Student: The target is a RelE family toxin from an Acetobacter type II toxin-antitoxin system: MNLEKTYTLSFLDISAREFNKLDSQIKLQFLAKLEEILKDPYNAPRLRGGLKNCFKIKLRSAGYRLVYKVNETEIEVLVVAVGKRNNDDIYNTAKKRI

The starting binder is a nanobody, numbered sequentially along its chain: QVKLEESGGGLVQAGRSLRLSCAASEHTFDTYAVGWFRQAPGKERESVAVIGPYGLKISYADSVKGRFTISRDNAKKTLYLQMNSLKPEDTAVYYCAASRRIYSSDPSWGQGTQVTVSS

Predicted complex (target, then binder):
Amino acid sequence: MNLEKTYTLSFLDISAREFNKLDSQIKLQFLAKLEEILKDPYNAPRLRGGLKNCFKIKLRSAGYRLVYKVNETEIEVLVVAVGKRNNDDIYNTAKKRI
Amino acid sequence: QVKLEESGGGLVQAGRSLRLSCAASEHTFDTYAVGWFRQAPGKERESVAVIGPYGLKISYADSVKGRFTISRDNAKKTLYLQMNSLKPEDTAVYYCAASRRIYSSDPSWGQGTQVTVSS
């Protein structure tokens, strides 16, 4: 039987504050993508370089990025960092949080 | 540090309904997973229903599916549990809980509200 696996969304304290500060239109765009990610969290670009089991979501027109980590033991999608596009800063920030 | 306060418990006849509320004192309430748990005398606390951040995922215990409905009003920072078709085995202290991470070992808990269902 092919059962659909639905992951739980979680935030770190700091990524929750980052996400909460987003404009409502940006939040809605991220939430729409996250809803689909919770059904299949591996269907997104995987990150490398010390960001094991981490993935990104990009809002290209708005210039925002979100990094999440998948914890298979807890069946969890953990939002690690959210911010405007600055390629190296968000990934270095995410490394320090995981 | 989320402060949680349950209300709406009481004594009710089997087959009737109750609605529980849980008020939260947290500006970022939307980003918490929140849920209802219950504990009957002599039993372990068990999960009843959980609703994820921004309402993205809802889970129910098998024993309450179809009878209970969890919801959240993020503007009011309030979690609800609508309990229909109550049975004596639903008698318990009901707790609301909030956590950034649903499987955290240290969620914030309310003080609980008693629900007693008489036949």
């Amino acid at each position: 039987m092919n059962l659909e696996k639905t992951y739980t969304l979680s935030f770190l304290d700091i990524s929750a504050r980052e996400f909460n500060k987003l404009d409502s239109q940006i939040k809605l765009q991220f939430l729409a993508k996250l809803e689909e990610i919770l059904k299949d969290p591996y269907n997104a670009p995987r990150l490398r370089g010390g960001l094991k089991n981490c993935f990104k979501i990009k809002l290209r027109s708005a210039g925002y990025r979100l990094v999440y980590k998948v914890n298979e033991t807890e069946i969890e999608v953990l939002v690690v960092a959210v911010g405007k596009r600055n390629n190296d800063d968000i990934y270095n920030t995410a490394k320090k949080r995981i | 540090q989320v402060k949680l306060e349950e209300s709406g418990g009481g004594l009710v006849q089997a087959g009737r309904s109750l609605r529980l509320s849980c008020a939260a004192s947290e500006h970022t309430f939307d980003t918490y997973a929140v849920g209802w748990f219950r504990q009957a005398p002599g039993k372990e606390r068990e999960s009843v229903a959980v609703i994820g951040p921004y309402g993205l995922k809802i889970s129910y215990a098998d024993s309450v599916k179809g009878r209970f409905t969890i919801s959240r009003d993020n503007a009011k920072k309030t979690l609800y549990l609508q309990m229909n078709s109550l049975k004596p085995e639903d008698t318990a202290v009901y707790y609301c809980a909030a956590s950034r991470r649903i499987y955290s070992s240290d969620p914030s808990w309310g003080q609980g509200t008693q629900v007693t269902v008489s036949s």

Where do they meet?

Tutor: The structures and binding verdicts here are all predictions, with no experiment behind them. The site spans a target strand from T8 to F11, neighbouring E76, and helical residues including D13, A16, F19, L31 and L38. The nanobody's CDR2 lays P53, Y54 and L56 against a largely hydrophobic patch. In CDR3, R100 pairs its backbone with target F11 and forms a salt bridge with D13, while R101 forms one with E76.

Student: What does I102A/Y103W do in CDR3?

Tutor: It is predicted to bind better and becomes the current lead. I102 rested against target T8, whereas the smaller A102 meets E74 and hydrogen-bonds to E76 through its backbone. Binder S104 also gains a hydrogen bond to target E74. Neither aromatic at 103 makes lasting contact. Less bulk may let the loop settle, though the mutations aren't tested separately.

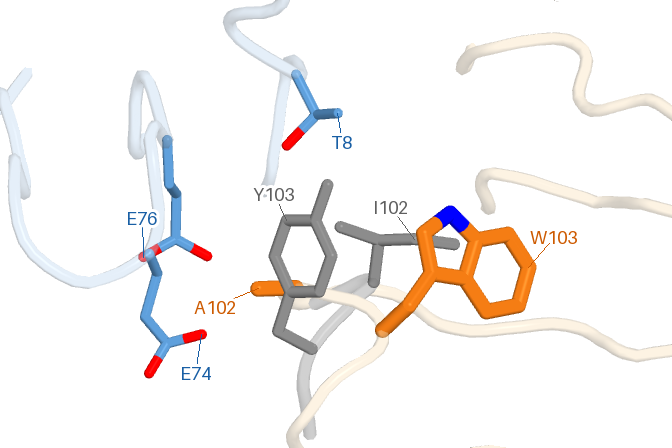
I102A/Y103W near target T8, E74 and E76, with old side chains gray, new ones orange and target residues blue. Here and below, any dashes link polar atoms that lie close in one sampled model; a bond that most other predictions lack is treated as absent in the text.

Student: And A102P?

Tutor: That variant is predicted to bind far worse, and has no reliable placement on the target. Proline lacks a backbone NH and restricts the loop's shape, so it probably cannot keep alanine's hydrogen bond to target E76.

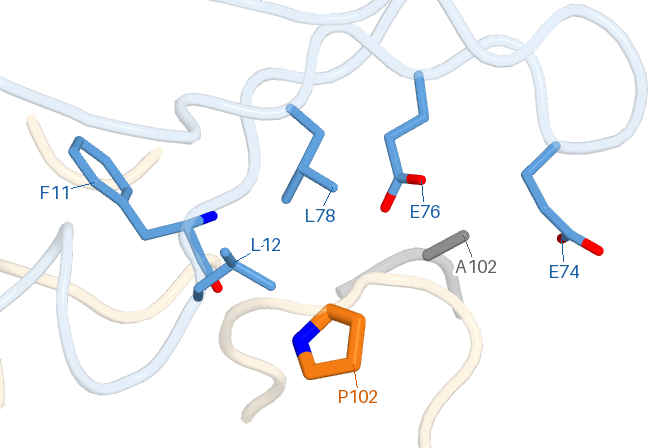
A102P laid onto the earlier pose, near target E74, E76 and L78.

Student: What about T31A/Y54F/R100H/S104F?

Tutor: Predicted binding is much worse, and the pose shifts. In CDR1, A31 still touches target A16. F54 stays in the hydrophobic patch, and H100 trades the salt bridge with target D13 for a hydrogen bond. F104 has no hydroxyl to bond with target E74, and A102 loses E74 and E76 too. That may be the cost, but no single mutation can be blamed.

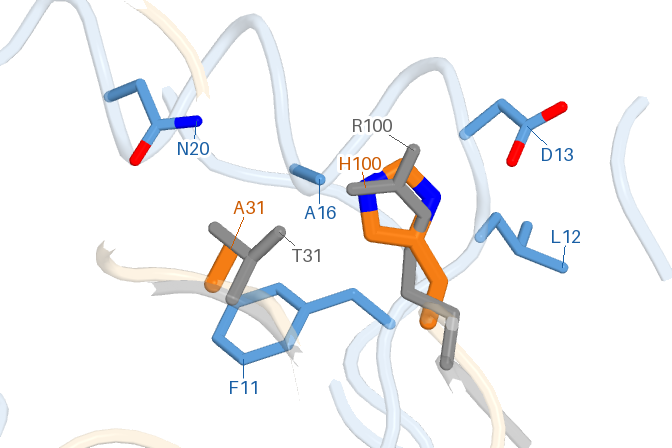
R100H and T31A beside target F11, D13 and A16.

Student: How does Y54S fare?

Tutor: It is expected to bind far worse, with no dependable pose. The tyrosine lay against target F11, F19, K27 and L31. Serine keeps a hydroxyl but gives up the ring, which suggests this patch needs a large nonpolar surface against it.

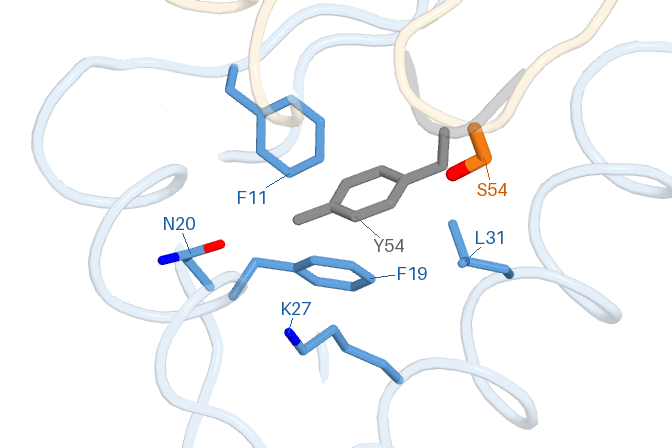
Y54S laid onto the earlier pose, near target F11, F19, K27 and L31.

Student: Suppose we take L56N/K57D/R100L/R101T?

Tutor: The prediction is for far worse binding, and the complex is left uncertain. L56 had touched target L31 and E35, and K57 had touched T6. The variant makes that leucine polar, reverses the lysine's charge and removes the salt bridges to target D13 and E76. Any of these could hurt.

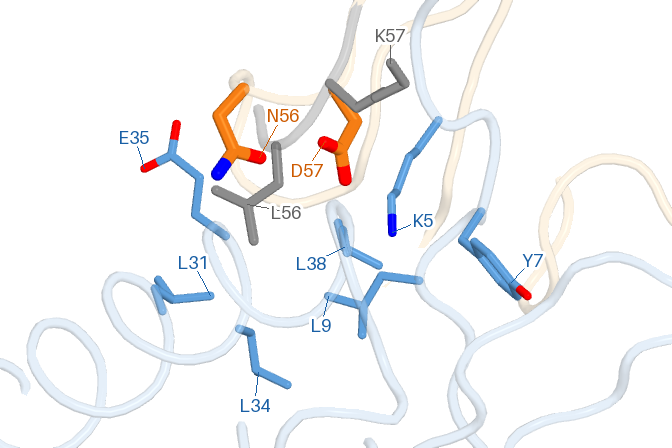
L56N and K57D laid onto the earlier pose, near target Y7, L31, E35 and L38.

Student: And R100K/R101K?

Tutor: It is predicted to bind much worse, without a trustworthy pose. Both positions stay positive, so charge alone seems insufficient. Arginine's longer reach and flat, hydrogen-bonding tip may fit target D13 or E76 better, though I can't say which position matters more.

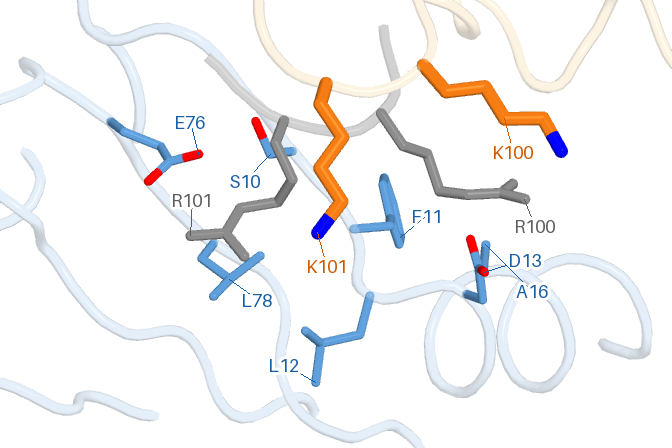
R100K/R101K near target F11, D13, E76 and L78.

Student: What happens with P53L in CDR2?

Tutor: Binding is predicted to be far worse. Leucine touches target L9 and F11 just as proline did, but the neighbouring binder Y54 loses F11. The contacts hardly explain so large a drop. Proline's compact, rigid ring may set the shape of the loop.

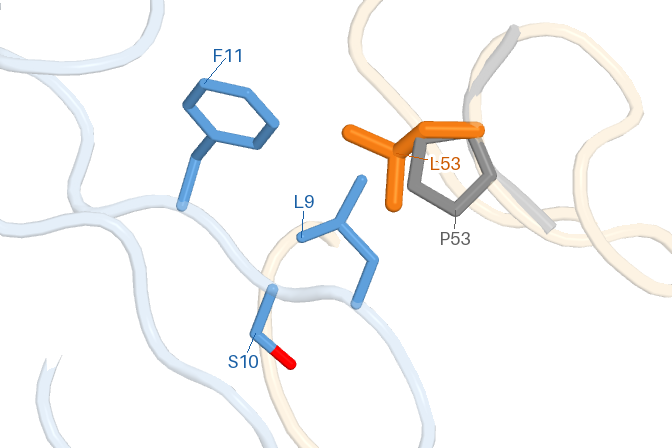
P53L beside target L9, S10 and F11.

Student: How about R100E?

Tutor: This one is predicted to bind far worse, and no clear pose emerges. Arginine lay along target F11 and A16 and paired with D13. Glutamate would put a negative charge beside that aspartate, so repulsion is a likely cause.

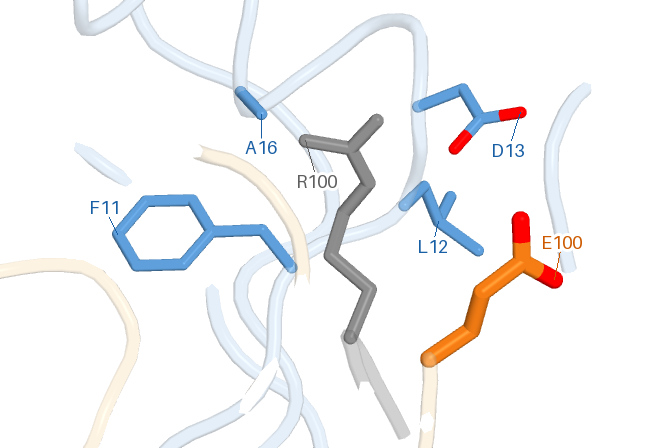
R100E near target F11, D13 and A16.

Student: What comes of T28A/T31Q/P53G/R101S?

Tutor: Much worse predicted binding, with the nanobody's position unresolved. In CDR1, T28 only grazed target N20 and T31 touched A16. Glycine removes the ring that met target L9 and F11, and serine gives up the salt bridge with E76. Those losses look more serious, but they aren't isolated.

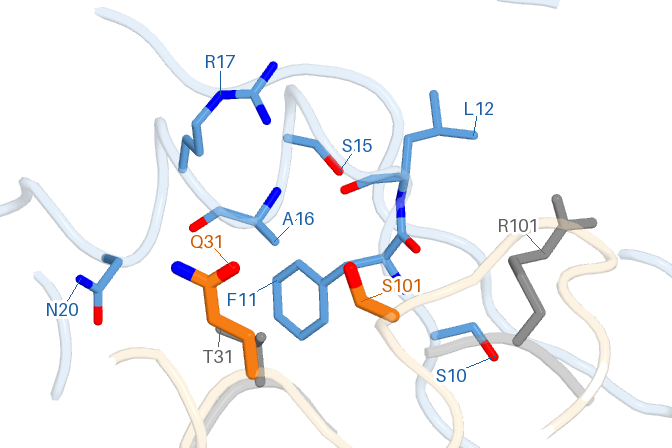
R101S and T31Q laid onto the earlier pose, near target S10, A16 and N20.

Student: And P53I/R100Q?

Tutor: The pair is predicted to bind far worse. I53 still meets target L9 and F11, but binder Y54 loses F11, as it did with leucine next door. Q100 keeps the backbone pairing and adds a backbone bond to target S10, yet no longer reaches D13 or A16. Backbone bonds alone apparently don't compensate.

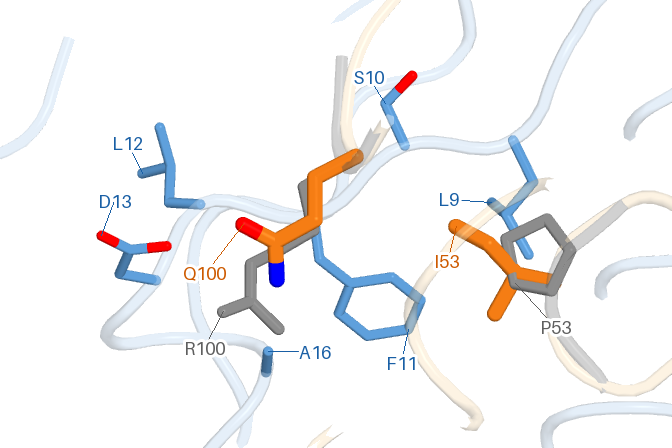
R100Q and P53I near target L9, F11, D13 and A16.

Student: What does L56I/K57Y/R100H/S104N give?

Tutor: It is expected to bind worse, and it adopts a different pose. Y57 leaves target T6 for F11, F19 and L31, where binder Y54 sits in the current lead. I56 stays by target E35, but H100 leaves F11 and D13, and N104 moves from E74 to S61. The patch seems to attract aromatic rings, here at the expense of CDR3's anchoring.

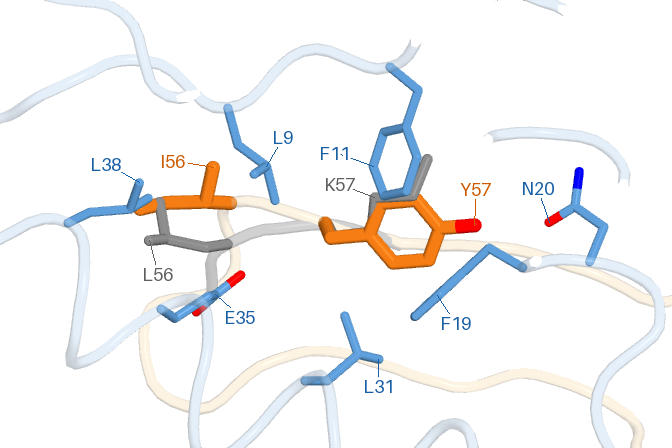
K57Y and L56I, with the old binder laid onto the new pose, near target F11, F19, L31 and E35.

Student: What about A33N in CDR1?

Tutor: It is predicted to bind better, so it joins the current lead. Alanine made no lasting contact, while asparagine hydrogen-bonds to the backbone of target L9. An exposed strand edge offers polar groups that a short amide can satisfy, which plausibly explains the gain. Binder Y54 loses target F11 here too, so that loss alone probably doesn't explain the results at position 53.

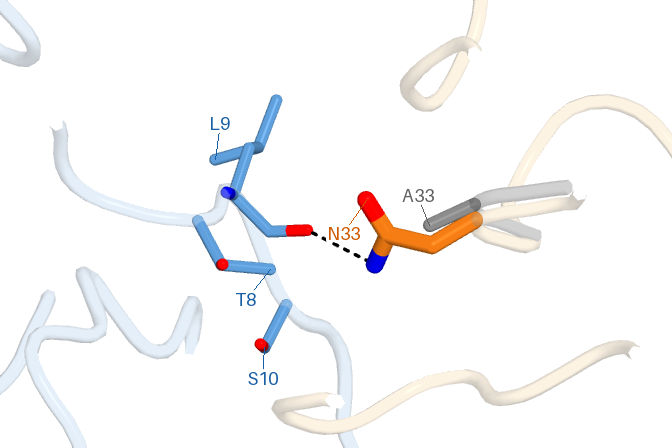
A33N beside target T8, L9 and S10.

Student: How does D30S/N33S/Y54E/R100K do?

Tutor: It is predicted to bind far worse, in a shifted pose. S30 gains a hydrogen bond to target N20, but the shorter S33 loses the bond to L9. E54 puts a charge against hydrophobic target F19 and L31. K100 keeps the D13 salt bridge without the backbone pairing to F11. Several of these could contribute.

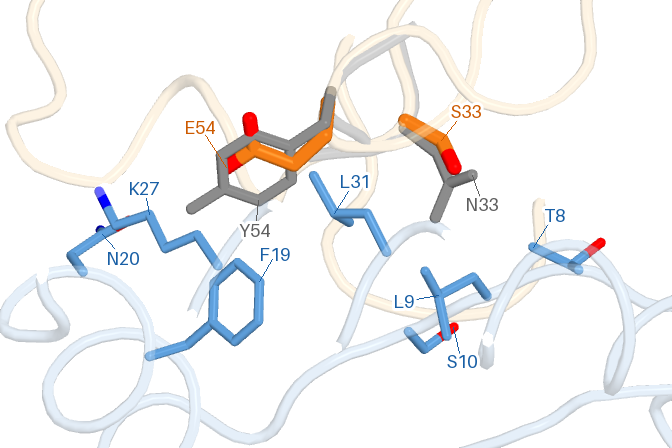
Y54E and N33S near target L9, F19, N20 and L31.

Student: And P53H?

Tutor: Predicted binding is again far worse. Histidine keeps target L9 but loses F11. Since leucine kept both and also fared badly, proline's shape seems more important than simply touching them.

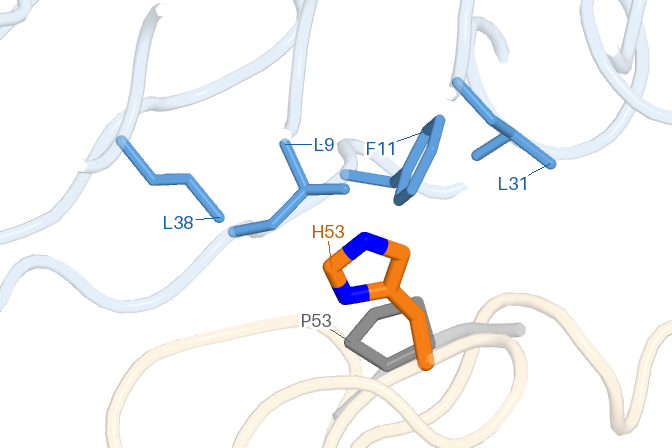
P53H near target L9, F11, L31 and L38.

Student: What happens with Y54I/R101Y?

Tutor: The variant is expected to bind much worse. I54 still touches target F19 and L31, but loses K27 and tyrosine's hydrogen bond to N20. Y101 retains target L78 but cannot form the E76 salt bridge. Greasy contact may be a poor substitute for either the ring at 54 or the charge at 101.

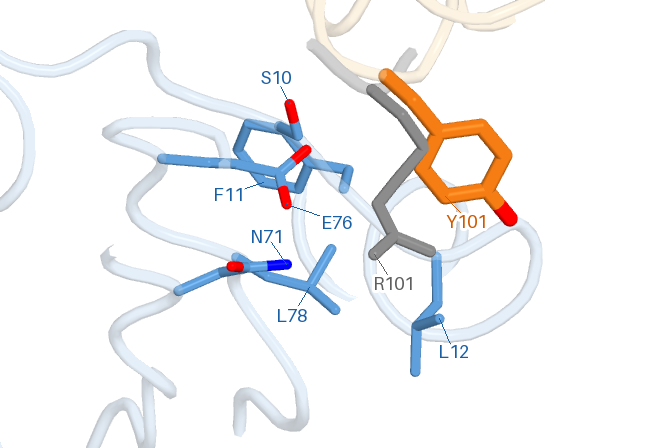
R101Y near target S10, E76 and L78.

Student: How about R100F/S105Y?

Tutor: It is predicted to bind worse. F100 keeps the backbone pairing with target F11 and lies against D13 and A16, but offers the aspartate no polar partner. Y105 reaches target E74, where serine made no regular contact. A ring seems to fit at 100, although the lost salt bridge may outweigh the added contact.

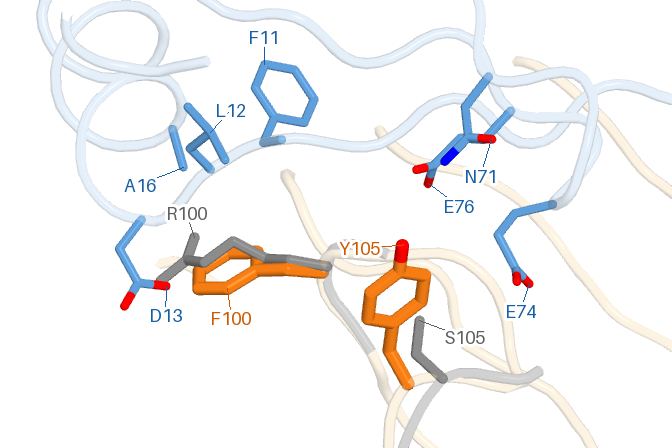
R100F/S105Y near target F11, D13, A16 and E74.

Student: What does D30G/Y54F/R100H/W103N do?

Tutor: It is predicted to bind better and becomes the current lead. F54 keeps target F19 and L31 while giving up N20 and K27. H100 preserves the F11 backbone pairing and hydrogen-bonds to D13. G30 loses a faint contact with target N20, and N103 just brushes E74. Elsewhere, binder T31 bonds to target N20 and K57 to the T6 backbone, while CDR3 loses its hydrogen bonds from 102 and 104 to target E76 and E74. No mutation earns the credit alone. Y54F and R100H also appeared in a much poorer variant, so their context evidently matters.

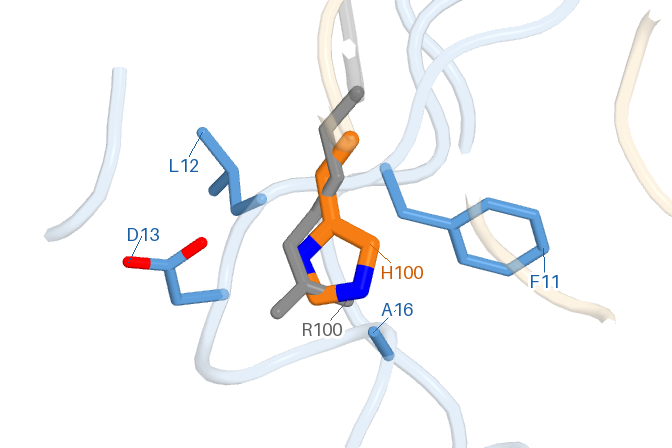
R100H beside target F11, L12, D13 and A16.

Student: And T31S/P53T/L56G/K57R?

Tutor: Far worse binding is predicted, and the pose slides. S31 moves from target F11, A16 and N20 to L31. T53 bonds to the L9 backbone but loses F11, G56 abandons E35 and L38, and R57 swaps T6 for the backbone of E74 and I75. Binder F54 also loses target F19, and H100 its bond to D13. The new polar bonds apparently cannot replace CDR2's hydrophobic fit.

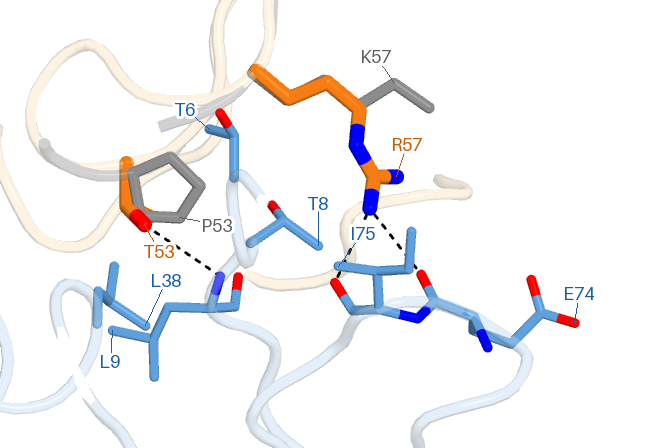
K57R and P53T, with the old binder laid onto the new pose, near target T6, L9, E74 and I75.

Student: What about N33A/F54Y/H100R/N103Y?

Tutor: It is predicted to bind worse. R100 restores the salt bridge with target D13, Y103 lies against E74 and E76, and Y54 touches F19 and L31 as phenylalanine did. However, A33 loses the bond to the target L9 backbone, and binder T31 loses its bond to N20. The first loss agrees with the earlier gain from A33N alone, though the other mutations may contribute.

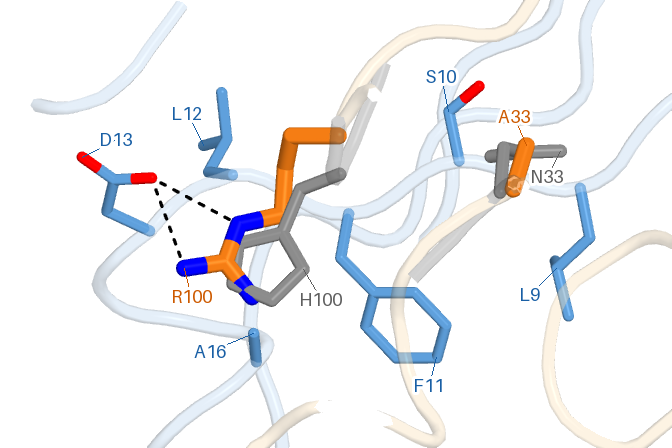
H100R and N33A near target L9, F11, D13 and A16.

Student: Which design is best overall?

Tutor: The current lead, carrying D30G/A33N/Y54F/R100H/I102A/Y103N relative to the start. It is predicted to bind far better than the starting nanobody, with a confidently modelled interface: QVKLEESGGGLVQAGRSLRLSCAASEHTFGTYNVGWFRQAPGKERESVAVIGPFGLKISYADSVKGRFTISRDNAKKTLYLQMNSLKPEDTAVYYCAASHRANSSDPSWGQGTQVTVSS

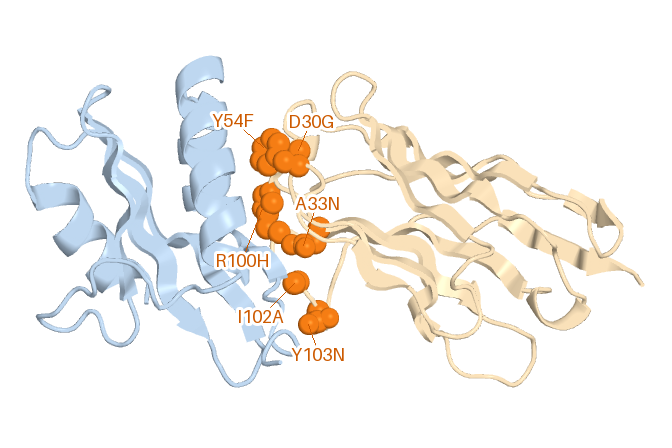
The final complex, with the target pale blue, the binder pale orange and side chains that differ from the start as orange spheres.

Student: So what does this target want from a binder?

Tutor: The predictions favor a hydrophobic CDR2, with proline at 53 against target L9 and F11, an aromatic ring at 54 against F19 and L31, and leucine at 56 by E35 and L38. They also favor hydrogen bonds along the target's exposed backbone, from asparagine at 33 to L9, lysine at 57 to T6, and the main chain at 100 to F11.

In CDR3, they favor arginine or histidine at 100 as a partner for target D13, arginine at 101 for E76, and a small residue with a free backbone NH at 102. The preferences at 56, 57 and 101 are less certain, since those positions only change alongside others.

The clearest things to avoid are replacing P53, shrinking 54 to serine, an acid at 100, proline at 102, and swapping both CDR3 arginines for lysine.